Target, a phage portal protein: MSEFSRFMRANKKEKENERYAPTESLCDENGKPLEWEFRHITSAENEEIREKCTIDVQVTGKPNVFRPKLKSSEYAKKMVAASVVYPDLDNAELQDSYGVKRPEELLLEMVDDPGEYNRLCDFVQKFQGFNASFEDKVEEAKN

Starting design, a 63-residue minibinder: GLTPWEQLIKEADKADDQIYDLVVSAGKSEEKAAKLANEIAALMLISPEREGVVERVREALES

Predicted complex (target, then binder):
């Protein structure tokens, strides 16, 4: 048996998906809101999304001085959209029915009520449960 | 008014700027300041433990 046998991918436990119905506007044949399926994103996916949502902005009060800053709204939309396994937000037919071409745009069209979107974001925030401590990042400030 | 989520987005954007300024003012590099500010702002959107984070950063920088 390999020294690393228990570390092999086949032995890695996967986190469970969860179901949640984000909008009352999309229902089954009995009028019950359709449940969507959500998955946990990885740390690598989170980092990639954060980097893609970073733009250079002017430092307040310093003309021609720029720094990278996260577009928080774009980050949030992409994180929620990336969490969705079902319905497939990348499905072309579904996107076409709403007149959009990107999964985060489809998300906002499907969950277009601000209250429903707010509750969906709160659900995803709790479900993703990133265990990175704020204290770890606060401590990094010392270095 | 703003929804709770819109208010959270606004809080994260403000915290990003505040943390950047604090870290630069403490003499750290602009690169570190931006990275830390961006990471904390992102955490505010995906973690409920965000209370007082700007002040906690200030205190860490003063210790």
């Amino acid at each position: 048996m390999s020294e690393f046998s228990r570390f092999m991918r086949a032995n890695k436990k996967e986190k469970e998906n969860e179901r949640y119905a984000p909008t009352e506007s999309l229902c089954d044949e009995n009028g019950k809101p359709l449940e969507w399926e959500f998955r946990h994103i990885t740390s690598a996916e989170n980092e990639e999304i954060r980097e893609k949502c970073t733009i250079d902005v002017q430092v307040t009060g310093k003309p021609n001085v720029f720094r990278p800053k996260l577009k928080s709204s774009e980050y949030a939309k992409k994180m929620v959209a990336a969490s969705v396994v079902y319905p497939d937000l990348d499905n072309a037919e579904l996107q076409d029915s709403y007149g959009v071409k990107r999964p985060e745009e489809l998300l906002l069209e499907m969950v277009d009520d601000p209250g429903e979107y707010n509750r969906l974001c709160d659900f995803v925030q709790k479900f993703q449960g990133f265990n990175a401590s704020f204290e770890d990042k606060v401590e990094e400030a010392k270095n | 008014g703003l929804t709770p989520w819109e208010q959270l987005i606004k809080e994260a954007d403000k915290a990003d700027d505040q943390i950047y300024d604090l870290v630069v003012s403490a003499g750290k590099s602009e690169e570190k300041a931006a990275k830390l500010a961006n990471e904390i702002a992102a955490l505010m959107l995906i973690s409920p433990e965000r209370e007082g984070v700007v002040e906690r950063v200030r205190e860490a920088l003063e210790s």

The target site includes a strand spanning R67 to L70, a helical surface bearing S72, Y75, A76, N118 and Q125, and a C-terminal stretch from F130 to N143. The binder's first helix lies against the strand and the helical surface, its second touches all three regions, and its third meets the C-terminal stretch. All structures and outcomes here are computed from models of the interface, not measured. Substitutions are always in the binder, and each variant is compared with the parent sequence, the best design up to that point.

What does Y20G do in the first helix?

Result: The modelled interface deteriorates sharply. Binder Y20 rests against target V59 and R67, whereas glycine makes no lasting contact. Losing the ring probably costs useful packing, and glycine may also loosen the helix. The parent sequence stands.

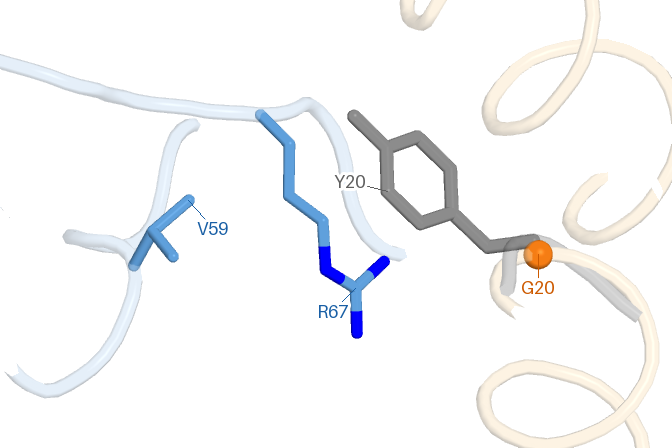
Y20G beside target V59 and R67, with the old side chain gray, the new one orange and target residues blue. In every panel, a dashed line is a polar contact in that particular model; the text counts only contacts that most of the models share.

How does N38Y, in the second helix, fare?

Result: This variant is predicted to bind worse and is dropped. Binder N38 hydrogen-bonds to the backbone of target P68 and L70 and lies against K69 and L70. Tyrosine trades all this for contact with target R50, suggesting that a small amide better suits the strand's exposed backbone.

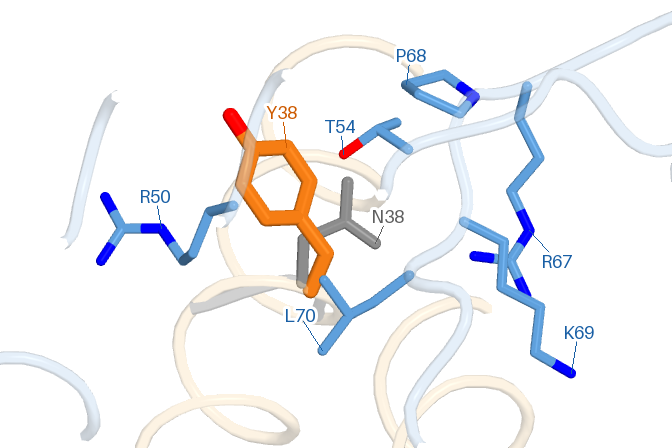
N38Y with target R50, P68, K69 and L70.

What follows from R50L, in the loop after the binder's second helix?

Result: The modelled interface improves greatly, and R50L enters the parent sequence. Arginine and leucine each touch target F134, but an uncharged, nonpolar side chain may be the better neighbour for that ring. Elsewhere, binder P48 gains contact with target Q125 and K126, and binder K35 forms a salt bridge with target E140, while binder M44 and S47 leave F134. Some of the benefit may therefore come from the loop resettling.

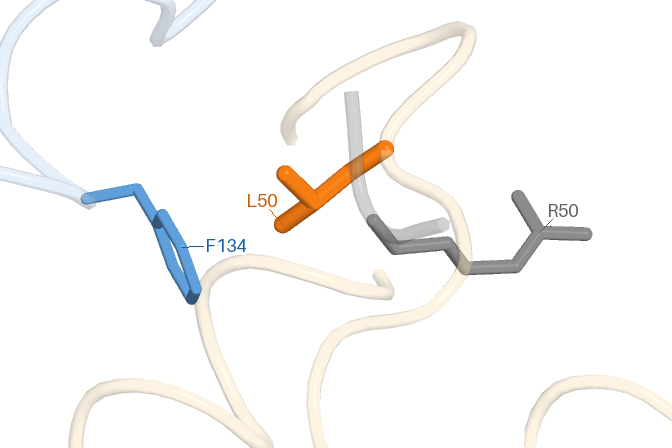
Binder R50L next to target F134.

How does A42E+V57L compare with the parent sequence?

Result: Predicted binding is essentially unchanged, and the pair is not kept. In the second helix, A42 sits against target R50 and Y75; glutamate adds a salt bridge to that arginine and hydrogen bonds to target N46 and Y75. In the third helix, position 57 shifts from target F134 to V138. Binder I46 loses its contact with target M79 and its backbone hydrogen bond to F130, which may offset the gains.

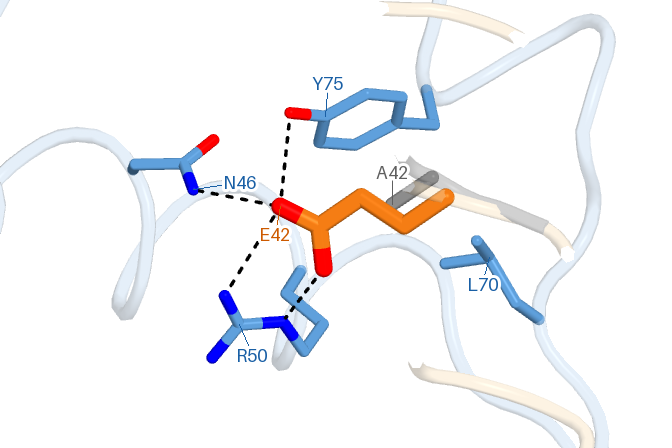
A42E among target N46, R50, L70 and Y75.

What happens with E39L+L45K, both in the second helix?

Result: The pair is predicted to impair binding severely and is discarded. In the parent sequence, E39 forms a salt bridge with target K137, and L45 lies against target S72 and Y75. The variant cannot be placed reliably on the target, so its contacts are unknown. Removing a charge pair and burying a lysine are both plausible costs.

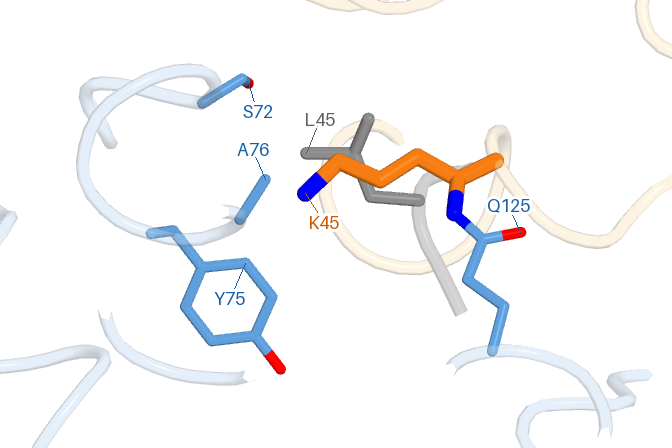
L45K with target S72, Y75, A76 and Q125.

What is the effect of A42Y?

Result: The modelled interface deteriorates markedly, so alanine stays. Tyrosine touches the same target residues, R50 and Y75, but binder N38 loses its packing against target L70, and the backbone of binder M44 loses its hydrogen bond to target Q125. The large ring may displace neighbouring parts of the second helix.

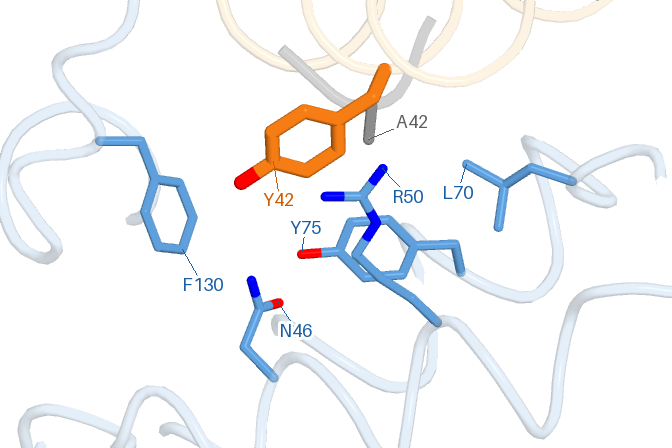
A42Y near target R50, L70, Y75 and F130.

How does the design respond to Y20I+K28L?

Result: It is predicted to bind much worse, and neither substitution is kept. Isoleucine at 20 retains target R67 but no longer reaches V59. In the loop after the first helix, leucine at 28 touches target A141 and K142 but cannot make lysine's hydrogen bond to the K142 backbone. Either loss could matter.

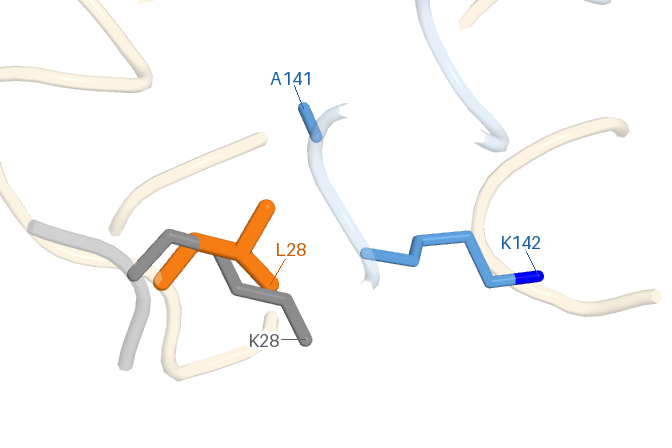
K28L beside target A141 and K142.

What does A42I do?

Result: A large drop in predicted binding leaves the parent sequence in place. Isoleucine keeps target Y75 but contacts L70 and S72 instead of target R50. Farther off, binder W5 loses target A76 and C121 while gaining Y117. A branched side chain here may alter how the helices sit on the target.

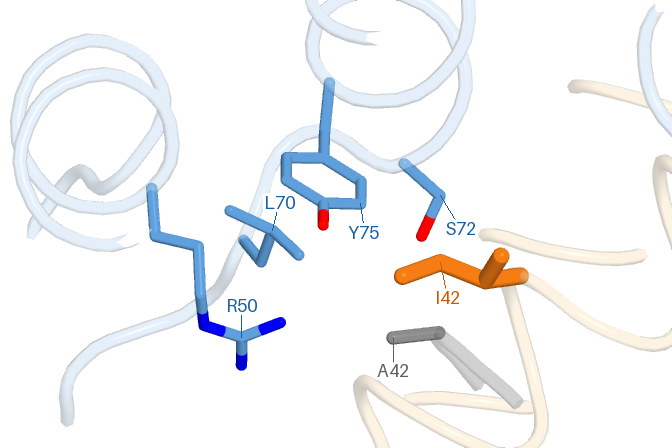
A42I with target R50, L70, S72 and Y75.

What comes of P4Y+D17F in the first helix?

Result: The modelled interface deteriorates greatly, and the pair is set aside. Binder P4 touches target N118, while tyrosine finds no stable partner. Binder D17 forms salt bridges with target R67 and K69, whereas phenylalanine merely leans on K69. Lost charge pairing is a likely cost, though this variant does not separate the substitutions.

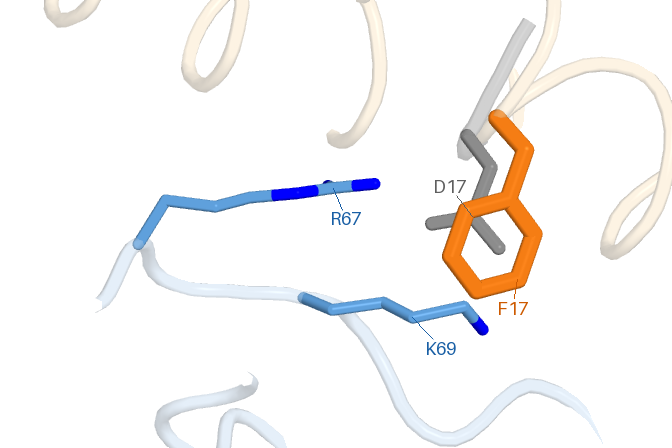
D17F beside target R67 and K69.

How does L43R, in the second helix, affect the interface?

Result: It is predicted to impair binding strongly, so leucine remains. Arginine preserves leucine's contact with target F134 and adds a hydrogen bond to the A132 backbone, but it brings a positive charge close to target K137. Repulsion, together with placing a charge in a largely nonpolar spot, probably outweighs the new bond.

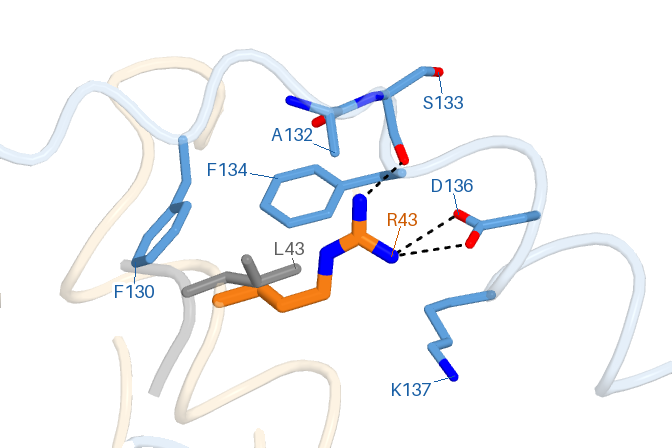
L43R among target F130, A132, F134 and K137.

What happens with I9F+I46A?

Result: This variant is predicted to bind far worse and is dropped. At the end of the second helix, I46 fits against target Y75, M79 and F130, with a backbone-to-backbone hydrogen bond to F130. Alanine retains only the F130 packing, and its backbone bonds to target Q125 instead. In the first helix, phenylalanine at 9 keeps target S73 and A76 but loses S72. An underfilled hydrophobic pocket at 46 is a reasonable explanation, but I9F may contribute.

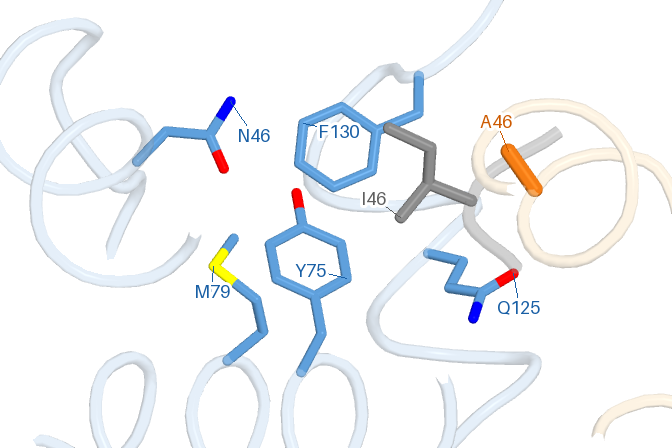
I46A with target Y75, M79, Q125 and F130.

What is the effect of Y20E?

Result: The modelled interface deteriorates substantially, and tyrosine stays. Glutamate touches target R67 without forming a salt bridge, and contact with V59 disappears. Glycine, isoleucine and glutamate all miss target V59, which suggests that the reach and broad face of the ring matter here.

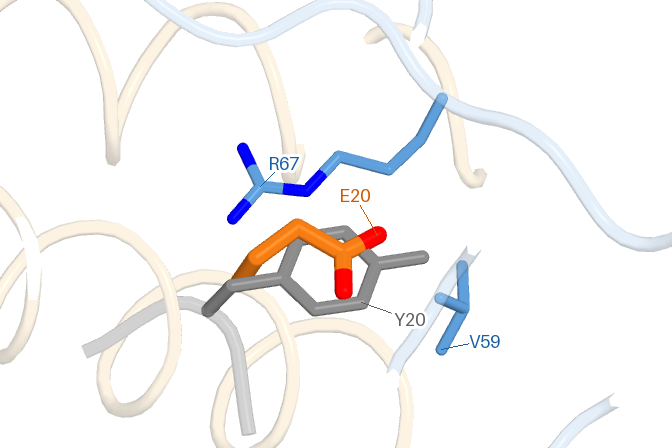
Y20E beside target V59 and R67.

How does N38D+V57T fare?

Result: The pair is predicted to impair binding greatly and is not adopted. Aspartate at 38 keeps the hydrogen bond to the target L70 backbone but loses that to P68, presumably because it lacks asparagine's donor group. Binder V57 rests on target F134, while threonine only grazes F134 and V138. The salt bridge from binder E39 to target K137 also goes.

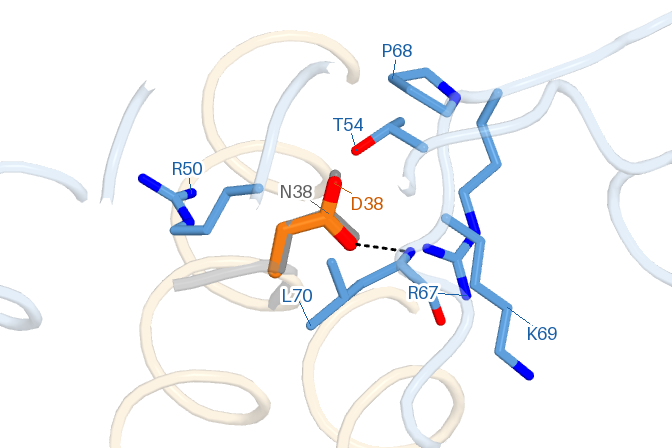
N38D along target R67, P68, K69 and L70.

What follows from D13G+A37G?

Result: The modelled interface holds about level, and the parent sequence is retained. Glycine at 13, in the first helix, loses aspartate's hydrogen bond to target S72 but preserves the one from its backbone to target K69. In the second helix, A37 only brushes target R67, and glycine has no consistent contact. Neither side chain appears essential.

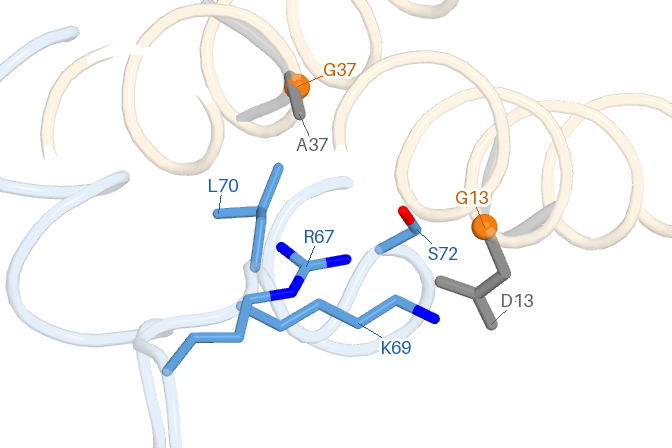
D13G+A37G with target R67, K69, L70 and S72.

What does L45Y do?

Result: The variant is predicted to bind much worse, so leucine is kept. Binder L45 lies against target S72 and Y75, while tyrosine exchanges Y75 for S73. Binder W5 also loses target A76 and C121, as it does with A42I. The ring may be too bulky for this space and disturb the adjacent helix.

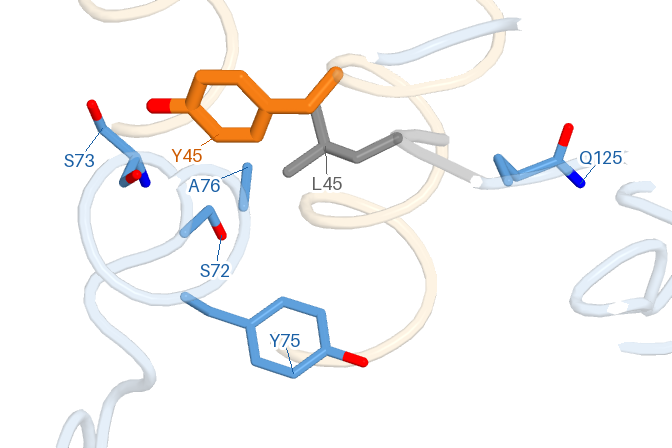
L45Y near target S72, S73, Y75 and A76.

How does D17E compare with the parent sequence?

Result: The modelled interface deteriorates sharply, and aspartate remains. Glutamate has the same charge, yet it loses the salt bridges to target R67 and K69 and simply rests against K69, which now pairs with binder D13. Side-chain length seems to matter here as well as charge.

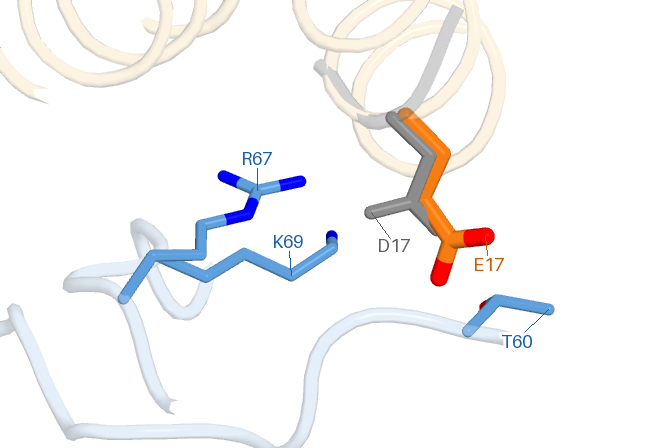
D17E with target T60, R67 and K69.

What comes of K32R+L61G?

Result: Predicted binding is far worse, and the pair is discarded. In the second helix, K32 contacts target N143 and hydrogen-bonds to its backbone, whereas arginine only skims E140 and N143. Glycine at 61 removes a faint contact with target K142 and may destabilize the third helix. Binder I40 also loses target F134, and binder I46 loses target M79. The cost cannot be assigned to either substitution alone.

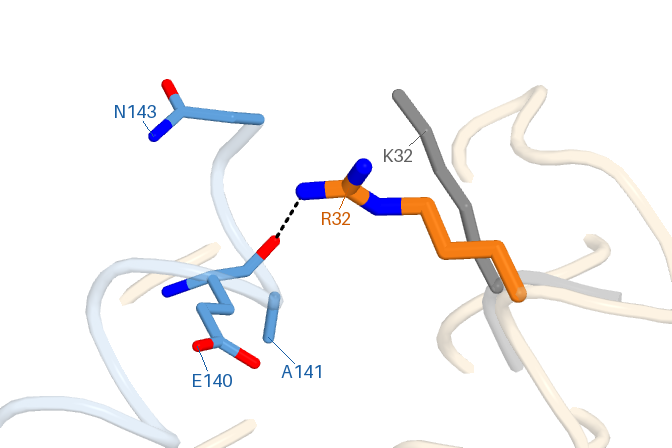
K32R beside target E140, A141 and N143.

What happens with K28R+I46M?

Result: The modelled interface improves, and both substitutions join the parent sequence. Arginine at 28 keeps lysine's hydrogen bond to the target K142 backbone, adds another to the A141 backbone and touches N143. Methionine at 46 preserves isoleucine's contacts with target Y75, M79 and F130 and extends to Q128. Broader hydrogen bonding and a flexible chain that fills the pocket could each help, but their shares are unknown.

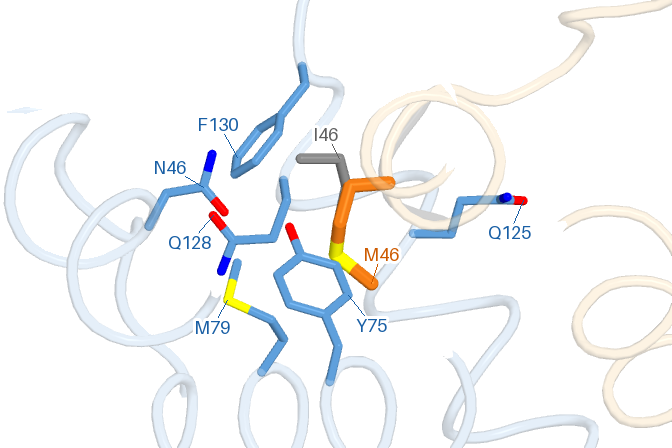
I46M among target Y75, M79, Q128 and F130.

The best design overall carries K28R+I46M+R50L and is predicted to bind far better than the start, with a confidently modelled interface.

Its sequence: GLTPWEQLIKEADKADDQIYDLVVSAGRSEEKAAKLANEIAALMLMSPELEGVVERVREALES

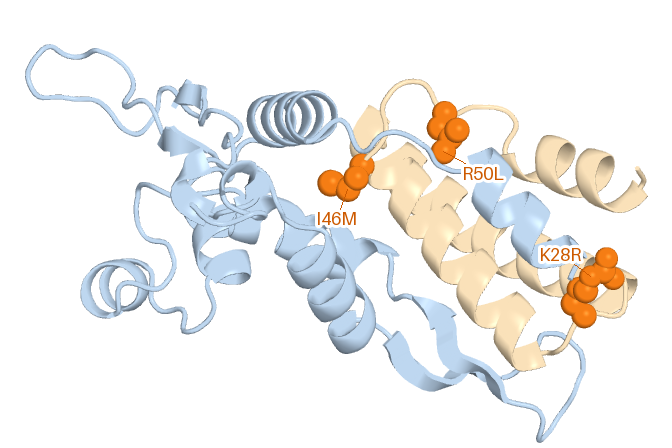
The whole final complex, with the target pale blue, the binder pale orange and the side chains of K28R+I46M+R50L as orange spheres.

Along the target's R67 to L70 strand, the predictions favor closely matched binder side chains: a short acid at 17 for target R67 and K69, tyrosine at 20 to reach target V59, and an amide at 38 for the strand backbone. Around target Y75, M79, F130 and F134, they favor nonpolar, nonaromatic side chains, with leucine at binder positions 43, 45 and 50. Methionine at 46 is favored together with arginine at 28, which donates hydrogen bonds to the target's C-terminal backbone. Binder W5, I9, K32 and E39 also line the interface, though none is varied alone.

The predictions disfavor rings at binder positions 38, 42 and 45, isoleucine at 42, a longer acid at 17, loss of the ring at 20, and a positive charge at 43 beside target K137. Alanine suits position 42, with glutamate tolerated alongside V57L. Overall, they favor substitutions that extend the fit while leaving the strand contacts and hydrophobic packing in place.